# Changing a nanobody against a PIN domain-containing protein

The target is a PIN domain-containing protein from Cyclobacteriaceae.

Target sequence: MRYLLDTHVVLWIAFDDTQISQKARDILLTDDTEIYLSAISIWEICIKYRLGKLDLKNHTPETLVDGFKRNFECRFLDLEFDDAVSFFNLNADHHKDPFDRMLVWQALQHRLCIISNDEKIHAYKDTGLKLIW

Starting nanobody, numbered sequentially along the chain: QVQLQESGGGLVQPGGSLRLSCAASGSGFSRAAFGWYRQVPGKERELVATITGGGDTKFADSARGRFTISRGNAKNTVYLQMNNLKPEDTAVYYCWSRTLYPFLTDTWGQGTQVTVSS

Structure prediction before any mutation:
Amino acid sequence: MRYLLDTHVVLWIAFDDTQISQKARDILLTDDTEIYLSAISIWEICIKYRLGKLDLKNHTPETLVDGFKRNFECRFLDLEFDDAVSFFNLNADHHKDPFDRMLVWQALQHRLCIISNDEKIHAYKDTGLKLIW
Amino acid sequence: QVQLQESGGGLVQPGGSLRLSCAASGSGFSRAAFGWYRQVPGKERELVATITGGGDTKFADSARGRFTISRGNAKNTVYLQMNNLKPEDTAVYYCWSRTLYPFLTDTWGQGTQVTVSS
Repeated sequence: MRYLLDTHVVLWIAFDDTQISQKARDILLTDDTEIYLSAISIWEICIKYRLGKLDLKNHTPETLVDGFKRNFECRFLDLEFDDAVSFFNLNADHHKDPFDRMLVWQALQHRLCIISNDEKIHAYKDTGLKLIW
Repeated sequence: QVQLQESGGGLVQPGGSLRLSCAASGSGFSRAAFGWYRQVPGKERELVATITGGGDTKFADSARGRFTISRGNAKNTVYLQMNNLKPEDTAVYYCWSRTLYPFLTDTWGQGTQVTVSS
């Protein structure tokens, strides 16, 4: 199974892993799973970091990404042009966060299971989105 | 981050059994995955078995059916029960731990020698 991290999960992994459910933790620590970190999550983190709305402790977005690259063994998911164009097909009437909506769309287009506890992301289950927490 | 200390190694005859223990000190035992790797001199470390905090286990083909792995949360200890030991199981056995923390590498114990010989 291939998994996509919600942005809050990225931050919890790095800075407060007590928030990670036991089920998600077991998946993340299994060596035969593919874990993806989206450029969309990094872009959101960069925006909030620049605005002073996000404390990365002694890290920058760049050193955070370096840690995930070197020690967490995750894969990176770019925002593809075709995903950006086709995004208008996503019905997200209940959902306003543009970053989370694009993560959902990436997961649908790339057949990824989102690791998230966000109620608004879990509300997409009827679209065929795979979710776990 | 946990610190790891192995014990229980030694000399055993073929067909015998040993139980290895890995005592973990520090915080975060319940949130970490643990396992055992082994190394023969001149070769790379190889996986023997892993266990997650939720109890999910994985075994190398060479260990499946002969070894079991468990964790005792009250004692912060991980155990490898090795049964029906063979000379090719002779190696230094290392306890291993991994957490989600992306800024540090995996944690290793110092190793315990297992020798299977008549």

However plausible they look, all structures and binding effects here are computed predictions, not measurements.

## Thr99Trp and Leu104Tyr

How would you rate tryptophan in place of Thr99 and tyrosine in place of Leu104, both in the binder's CDR3: positive, negative or null for predicted affinity? Null, most likely.

Trp99 only grazes the target's Leu29, as threonine does. Tyr104 settles against the target's Phe72, whereas leucine merely brushes its Asn71. The extra aromatic surface brings no evident net gain, so the starting design remains the baseline.

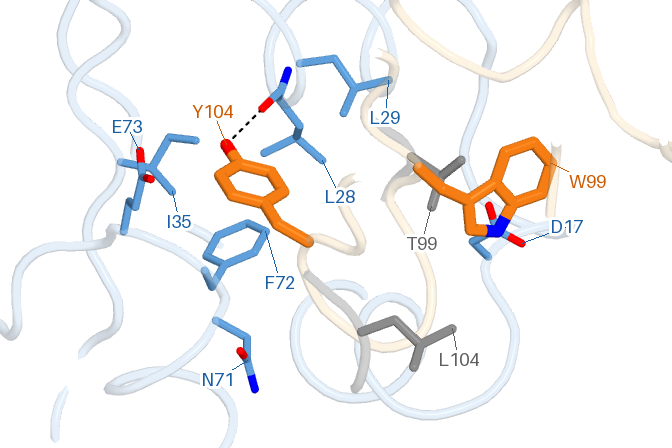
Trp99 and Tyr104 near target Leu29, Asn71 and Phe72, with the old binder laid onto the new pose, old side chains gray, new ones orange and target residues blue. Each close-up shows one of several predicted models, with close polar atoms joined by dashes; only those that persist from model to model count as bonds in the text.

## Arg31Glu and Gly53Tyr

Will the target be bound less tightly with glutamate in place of Arg31 in CDR1 and tyrosine in place of Gly53 in CDR2? Yes, less tightly, by prediction.

In the baseline, Arg31 forms a salt bridge with the target's Asp17 and rests on its Thr18 and Arg25. Gly53 lightly touches target Gln22 and Asp26. The mutant cannot be placed reliably. Glutamate may repel Asp17, or tyrosine may crowd the loop, but the two effects cannot be separated. Neither change is kept.

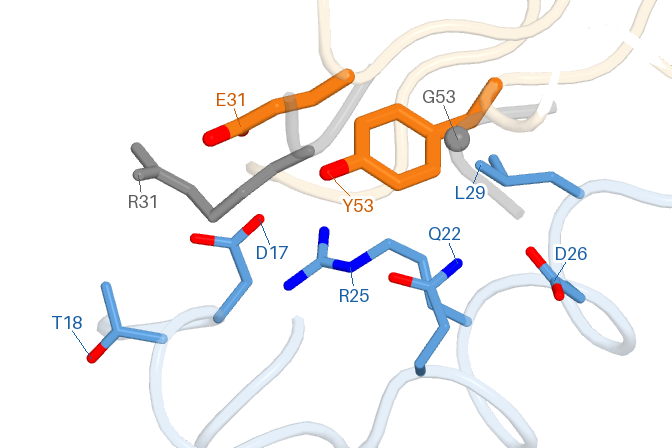
Glu31 and Tyr53 with target Asp17, Thr18, Gln22, Arg25 and Asp26.

## Thr52Val and Leu100Lys

Is binding better with valine in place of Thr52 in CDR2 and lysine in place of Leu100 in CDR3, or not? It is not; it is predicted to be far worse.

Thr52 hydrogen-bonds to the target's Asp26, which a valine side chain cannot do. Leu100 nestles among target Ile13, Ile20, Arg25, Leu28, Leu29 and Phe72, a mostly oily patch where burying a charge would probably be costly. No dependable pose emerges, and the baseline stands.

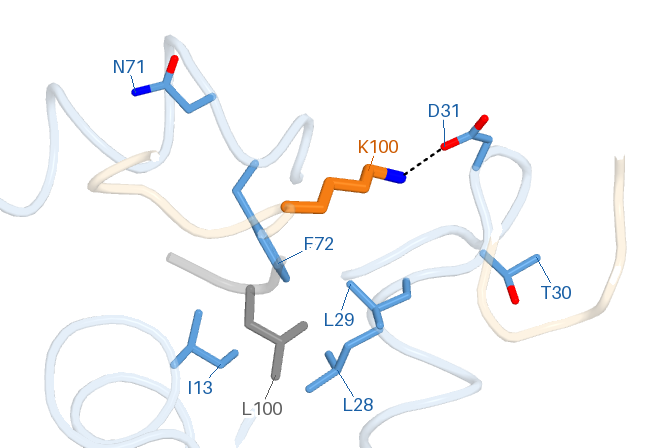
Lysine in place of Leu100, with target Ile13, Leu28, Leu29 and Phe72.

## Ala32Val and Leu100Lys

With valine in place of Ala32 in CDR1 and lysine again in place of Leu100, does the binder hold the target more or less avidly? Far less avidly, the prediction suggests.

Ala32 makes only glancing contact with target Leu29, and this mutant also lacks a trustworthy pose. Lys100 is common to both large losses, making it the natural suspect, although it is never tested alone. Both changes are dropped.

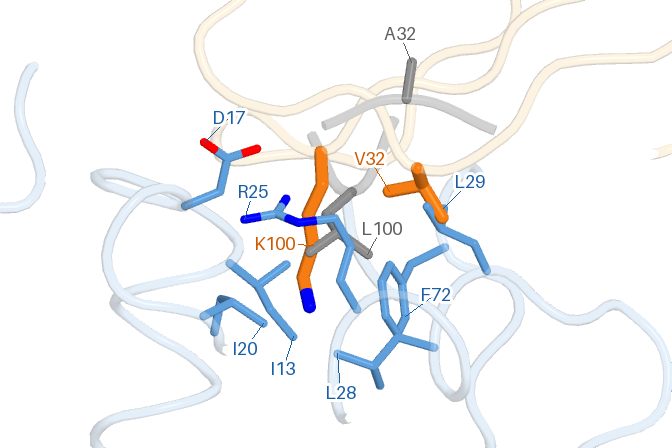
Val32 and Lys100 laid onto the earlier pose, with target Ile13, Ile20, Arg25, Leu28 and Leu29.

## Arg98Ile

Is isoleucine in place of Arg98, in CDR3, positive, negative or null for predicted affinity? Strongly negative, most likely.

Arg98 lies against the target's Leu29, so a hydrophobic replacement might seem reasonable. Yet the mutant has no convincing placement. That packing contact hardly explains so large a loss; arginine's reach or charge may matter. Arg98 stays.

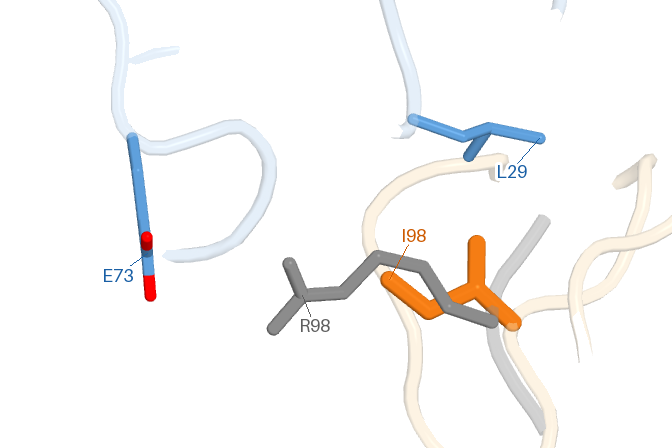
Isoleucine in place of Arg98, laid onto the earlier pose beside target Leu29 and Glu73.

## Ala33Tyr

Will the target be held less tightly with tyrosine in place of Ala33, in CDR1? Yes, less tightly, as modelled.

Alanine's methyl group sits against target Leu29. A large ring may be hard to fit in this particular baseline, though the mutant's pose is too uncertain to show a clash. The change is set aside.

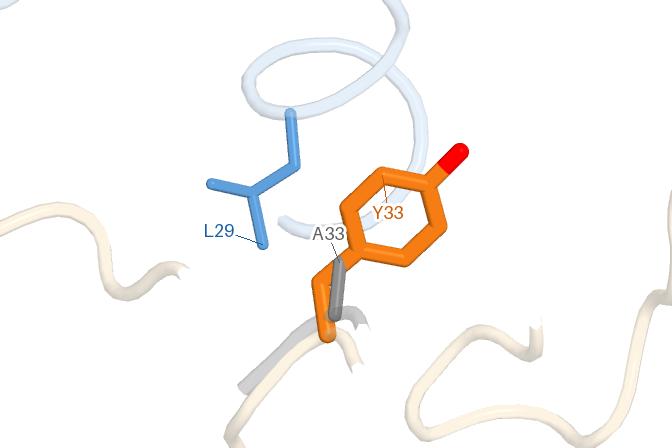
Tyrosine in place of Ala33, beside target Leu29.

## Pro102Lys and Leu104Val

Is binding better with lysine in place of Pro102 and valine in place of Leu104, both in CDR3, or not? Better, yes, according to the prediction.

Pro102 contacts target Ile13, Ala14, Gly67 and Phe68, and its backbone hydrogen-bonds to Asn71; Lys102 only skims Ala14. In exchange, Val104 pairs its backbone with that of target Asn71, which leucine scarcely reaches, and leans on Phe72.

Elsewhere, the binder's Arg31 and Gly53 gain backbone hydrogen bonds to target Gln22 and Asp26 respectively, while Arg31 leaves target Thr18 and Ala33 eases off Leu29. Removing a rigid proline or adding a strand-favoring valine may let the loop seat differently, but neither earns the credit alone. This mutant becomes the baseline.

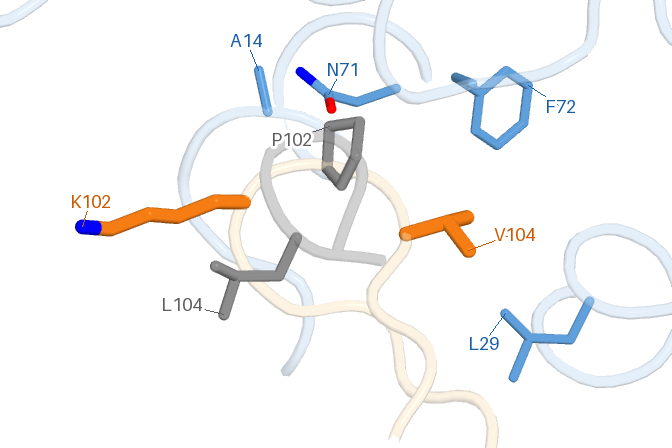
Lys102 and Val104 with target Ala14, Asn71 and Phe72, the old binder laid onto the new pose.

## Thr99Tyr and Val104Tyr

With tyrosine in place of both Thr99 and Val104 in CDR3, does the binder bind more or less avidly? Much less avidly, it seems from the prediction.

Tyr99 gives up threonine's faint touch on target Leu29 and finds no stable partner. Tyr104 keeps the backbone bond with target Asn71, hydrogen-bonds to the Leu28 backbone, and spreads over Leu29, Phe72 and Glu73.

However, the pose shifts. The binder's Arg31 loses its backbone bond to target Gln22, and Arg98 loses the salt bridge it makes to target Asp31 in this baseline. The local gains apparently cost more elsewhere, and neither change is kept.

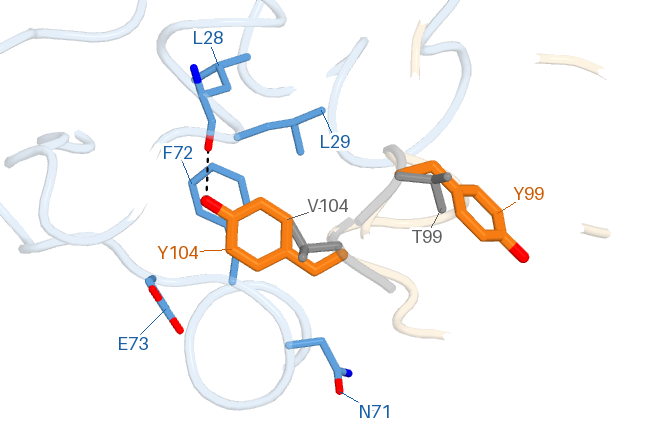
Tyr99 and Tyr104 with target Leu28, Leu29, Asn71, Phe72 and Glu73.

## Phe103Tyr

How would you rate tyrosine in place of Phe103, in CDR3, for predicted affinity: positive, negative or null? Positive, most likely.

Both residues pair backbones with target Ile13 and lie against its Ala14, Gly67, Phe68 and Asn71. Tyrosine also reaches target Phe72 and trades packing on Leu64 for a hydrogen bond to that residue's backbone. The hydroxyl plausibly anchors a ring that already fits. The binder's Arg98 also gains a hydrogen bond to the backbone of target Leu29. Tyr103 joins the baseline.

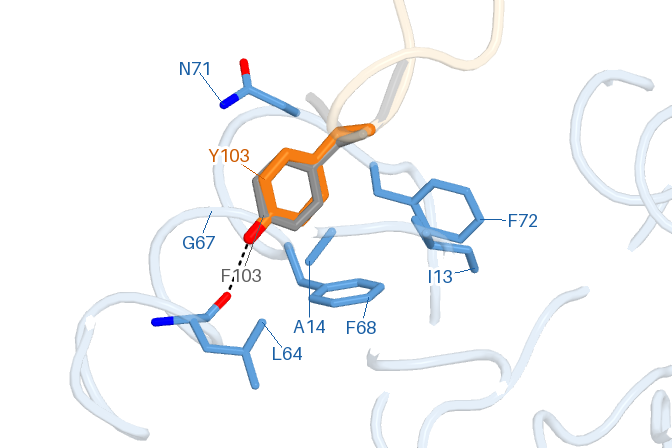
Tyrosine in place of Phe103, among target Ile13, Ala14, Leu64, Phe68 and Phe72.

## Arg31Leu

Will the target be bound less tightly with leucine in place of Arg31, in CDR1? Yes, the computed binding is far weaker.

Arg31 now hydrogen-bonds to the backbone of target Ile20 and, through both side chain and backbone, to Gln22. Leucine retains only the packing against target Arg25, and the binder's Arg98 loses its bond to target Leu29. Relieving the like-charge pairing with Arg25 seems poor compensation for that polar network. Arg31 stays.

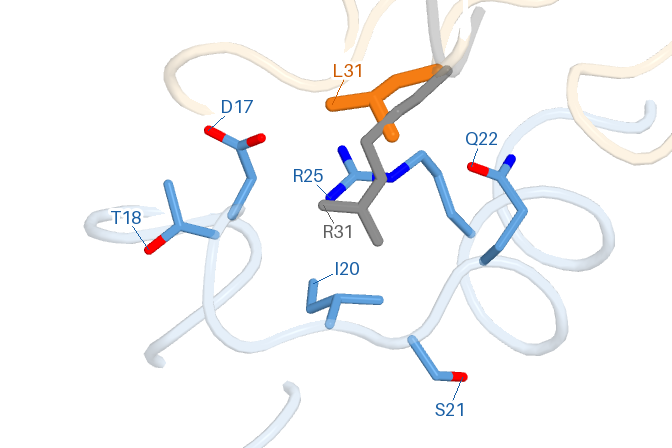
Leucine in place of Arg31, with target Ile20, Gln22 and Arg25.

## Gly54Ala and Tyr103Phe

Is binding better with alanine in place of Gly54 in CDR2 and phenylalanine in place of Tyr103 in CDR3, or not? No, it is expected to be worse.

Ala54 preserves glycine's backbone hydrogen bond to target Asp26. Phe103 forfeits the bond to the target's Leu64 backbone and the contact with Phe72. Since tyrosine alone improves the prediction, undoing it is the likelier cause, though alanine may contribute. The baseline is unchanged.

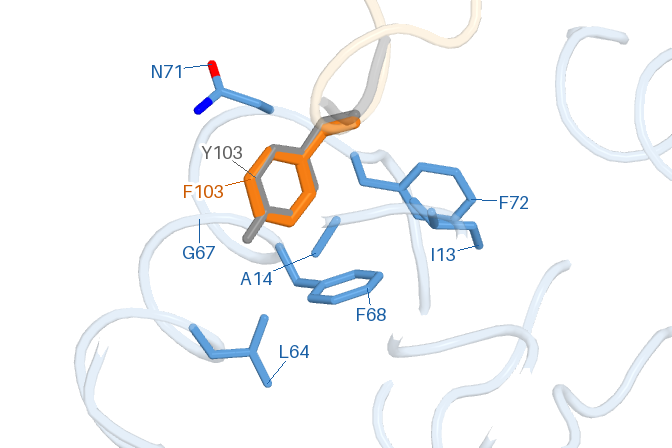
Phenylalanine in place of Tyr103, with target Leu64, Phe68, Asn71 and Phe72.

## Arg98His

With histidine in place of Arg98 in CDR3, does the binder bind more or less avidly? Far less avidly, as computed.

Arg98 rests on target Leu29, hydrogen-bonds to its backbone and forms a salt bridge with target Asp31. Histidine is shorter and mostly uncharged, so it probably cannot do all of this, though no reliable pose shows what it does instead. Arginine is retained.

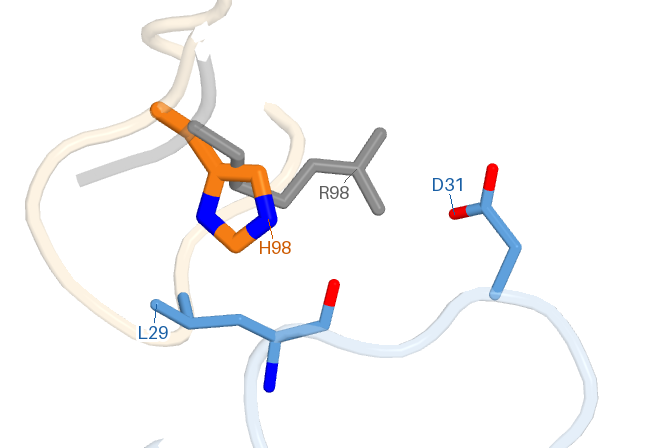
Histidine in place of Arg98, laid onto the earlier pose beside target Leu29 and Asp31.

## Arg98Ile on the current baseline

How does isoleucine in place of the binder's Arg98 rate now for predicted affinity: positive, negative or null? Again strongly negative, most likely.

Isoleucine's side chain can supply neither the hydrogen bond to target Leu29 nor the charge for target Asp31, and the mutant's placement is uncertain. Hydrophobic bulk appears insufficient in either background, so the baseline holds.

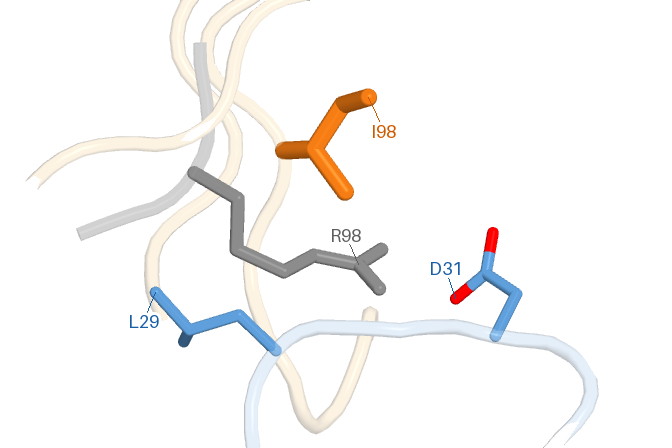
Isoleucine in place of Arg98, laid onto the earlier pose with target Leu29 and Asp31.

## Ala33Tyr on the current baseline

Will the target be bound less tightly with tyrosine in place of the binder's Ala33 this time? No, about equally tightly, by prediction.

Alanine now hardly reaches target Leu29, while tyrosine lies against both Leu29 and Thr30. The CDR3 changes may have opened room for the ring, which would explain why the same change fares differently here. With no clear gain, it is not adopted.

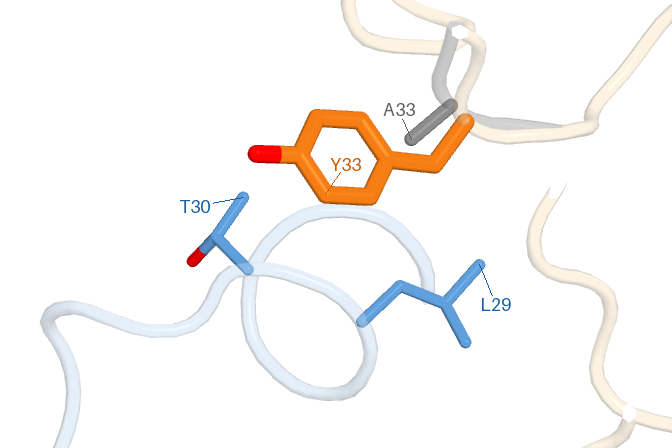
Tyrosine in place of Ala33, with target Leu29 and Thr30.

## Ala33Asn and Lys58Glu

Is binding better with asparagine in place of Ala33 in CDR1 and glutamate in place of Lys58 in CDR2, or not? It is not; modelled binding is much worse.

Asn33 makes fuller contact with target Leu29 and hydrogen-bonds to its backbone, while the binder's Arg98 loses its own bond there, perhaps through competition. Glu58 lacks lysine's salt bridge to target Asp32 and finds no lasting contact. The binder's Asp56 also approaches the like-charged target Asp26, its Arg31 loses the backbone bond to target Gln22, and its Leu100 leaves target Arg25. Either change could be responsible, and neither is kept.

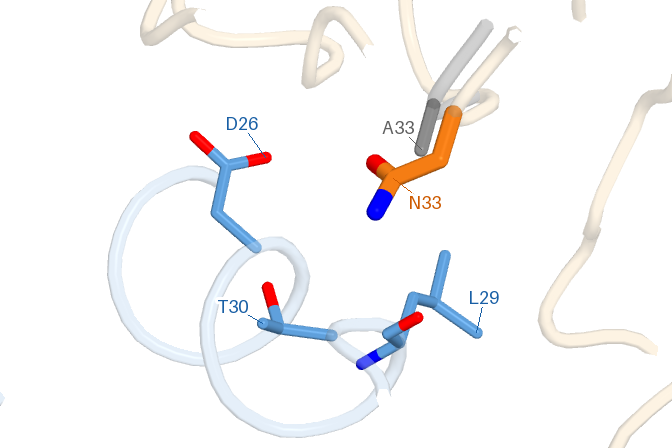
Asparagine in place of Ala33, with target Asp26, Leu29 and Thr30.

## The resulting design

The best design carries lysine in place of Pro102, tyrosine in place of Phe103 and valine in place of Leu104. It is predicted to bind far better than the start, with moderate confidence in the modelled interface.

Final sequence: QVQLQESGGGLVQPGGSLRLSCAASGSGFSRAAFGWYRQVPGKERELVATITGGGDTKFADSARGRFTISRGNAKNTVYLQMNNLKPEDTAVYYCWSRTLYKYVTDTWGQGTQVTVSS

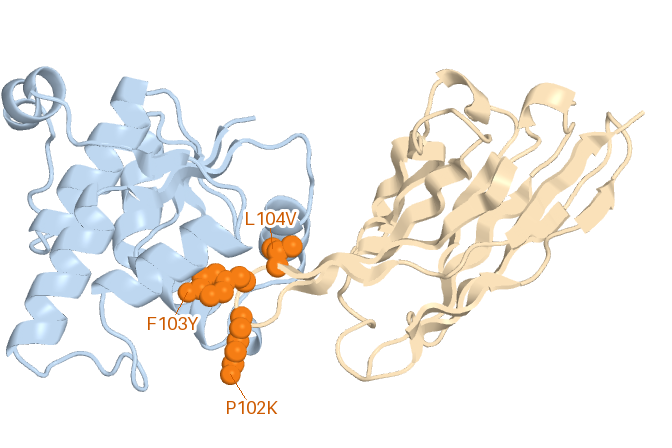
The whole final complex, with the target pale blue, the binder pale orange and side chains that differ from the start as orange spheres.

## What this target wants

In CDR3, the predictions favor a hydrophobic leucine at 100 against target Ile20 and Leu29, and tyrosine at 103, whose ring packs while its hydroxyl reaches the target's Leu64 backbone. They favor Lys102 and Val104 as a pair, with valine backbone-bonded to target Asn71.

Around that core, they favor long, positive binder side chains: Arg31 for target Ile20 and Gln22, Arg98 for target Leu29 and Asp31, and probably Lys58 for target Asp32. The binder's Thr52, Gly53 and Gly54 hydrogen-bond to target Asp26, though none is tested alone.

The predictions argue against replacing either arginine and, less directly, against lysine at 100 or glutamate at 31 or 58. Added aromatic bulk at binder positions 33, 99 and 104 is neutral at best in these mutants, so a new contact is worth weighing against whatever it may displace.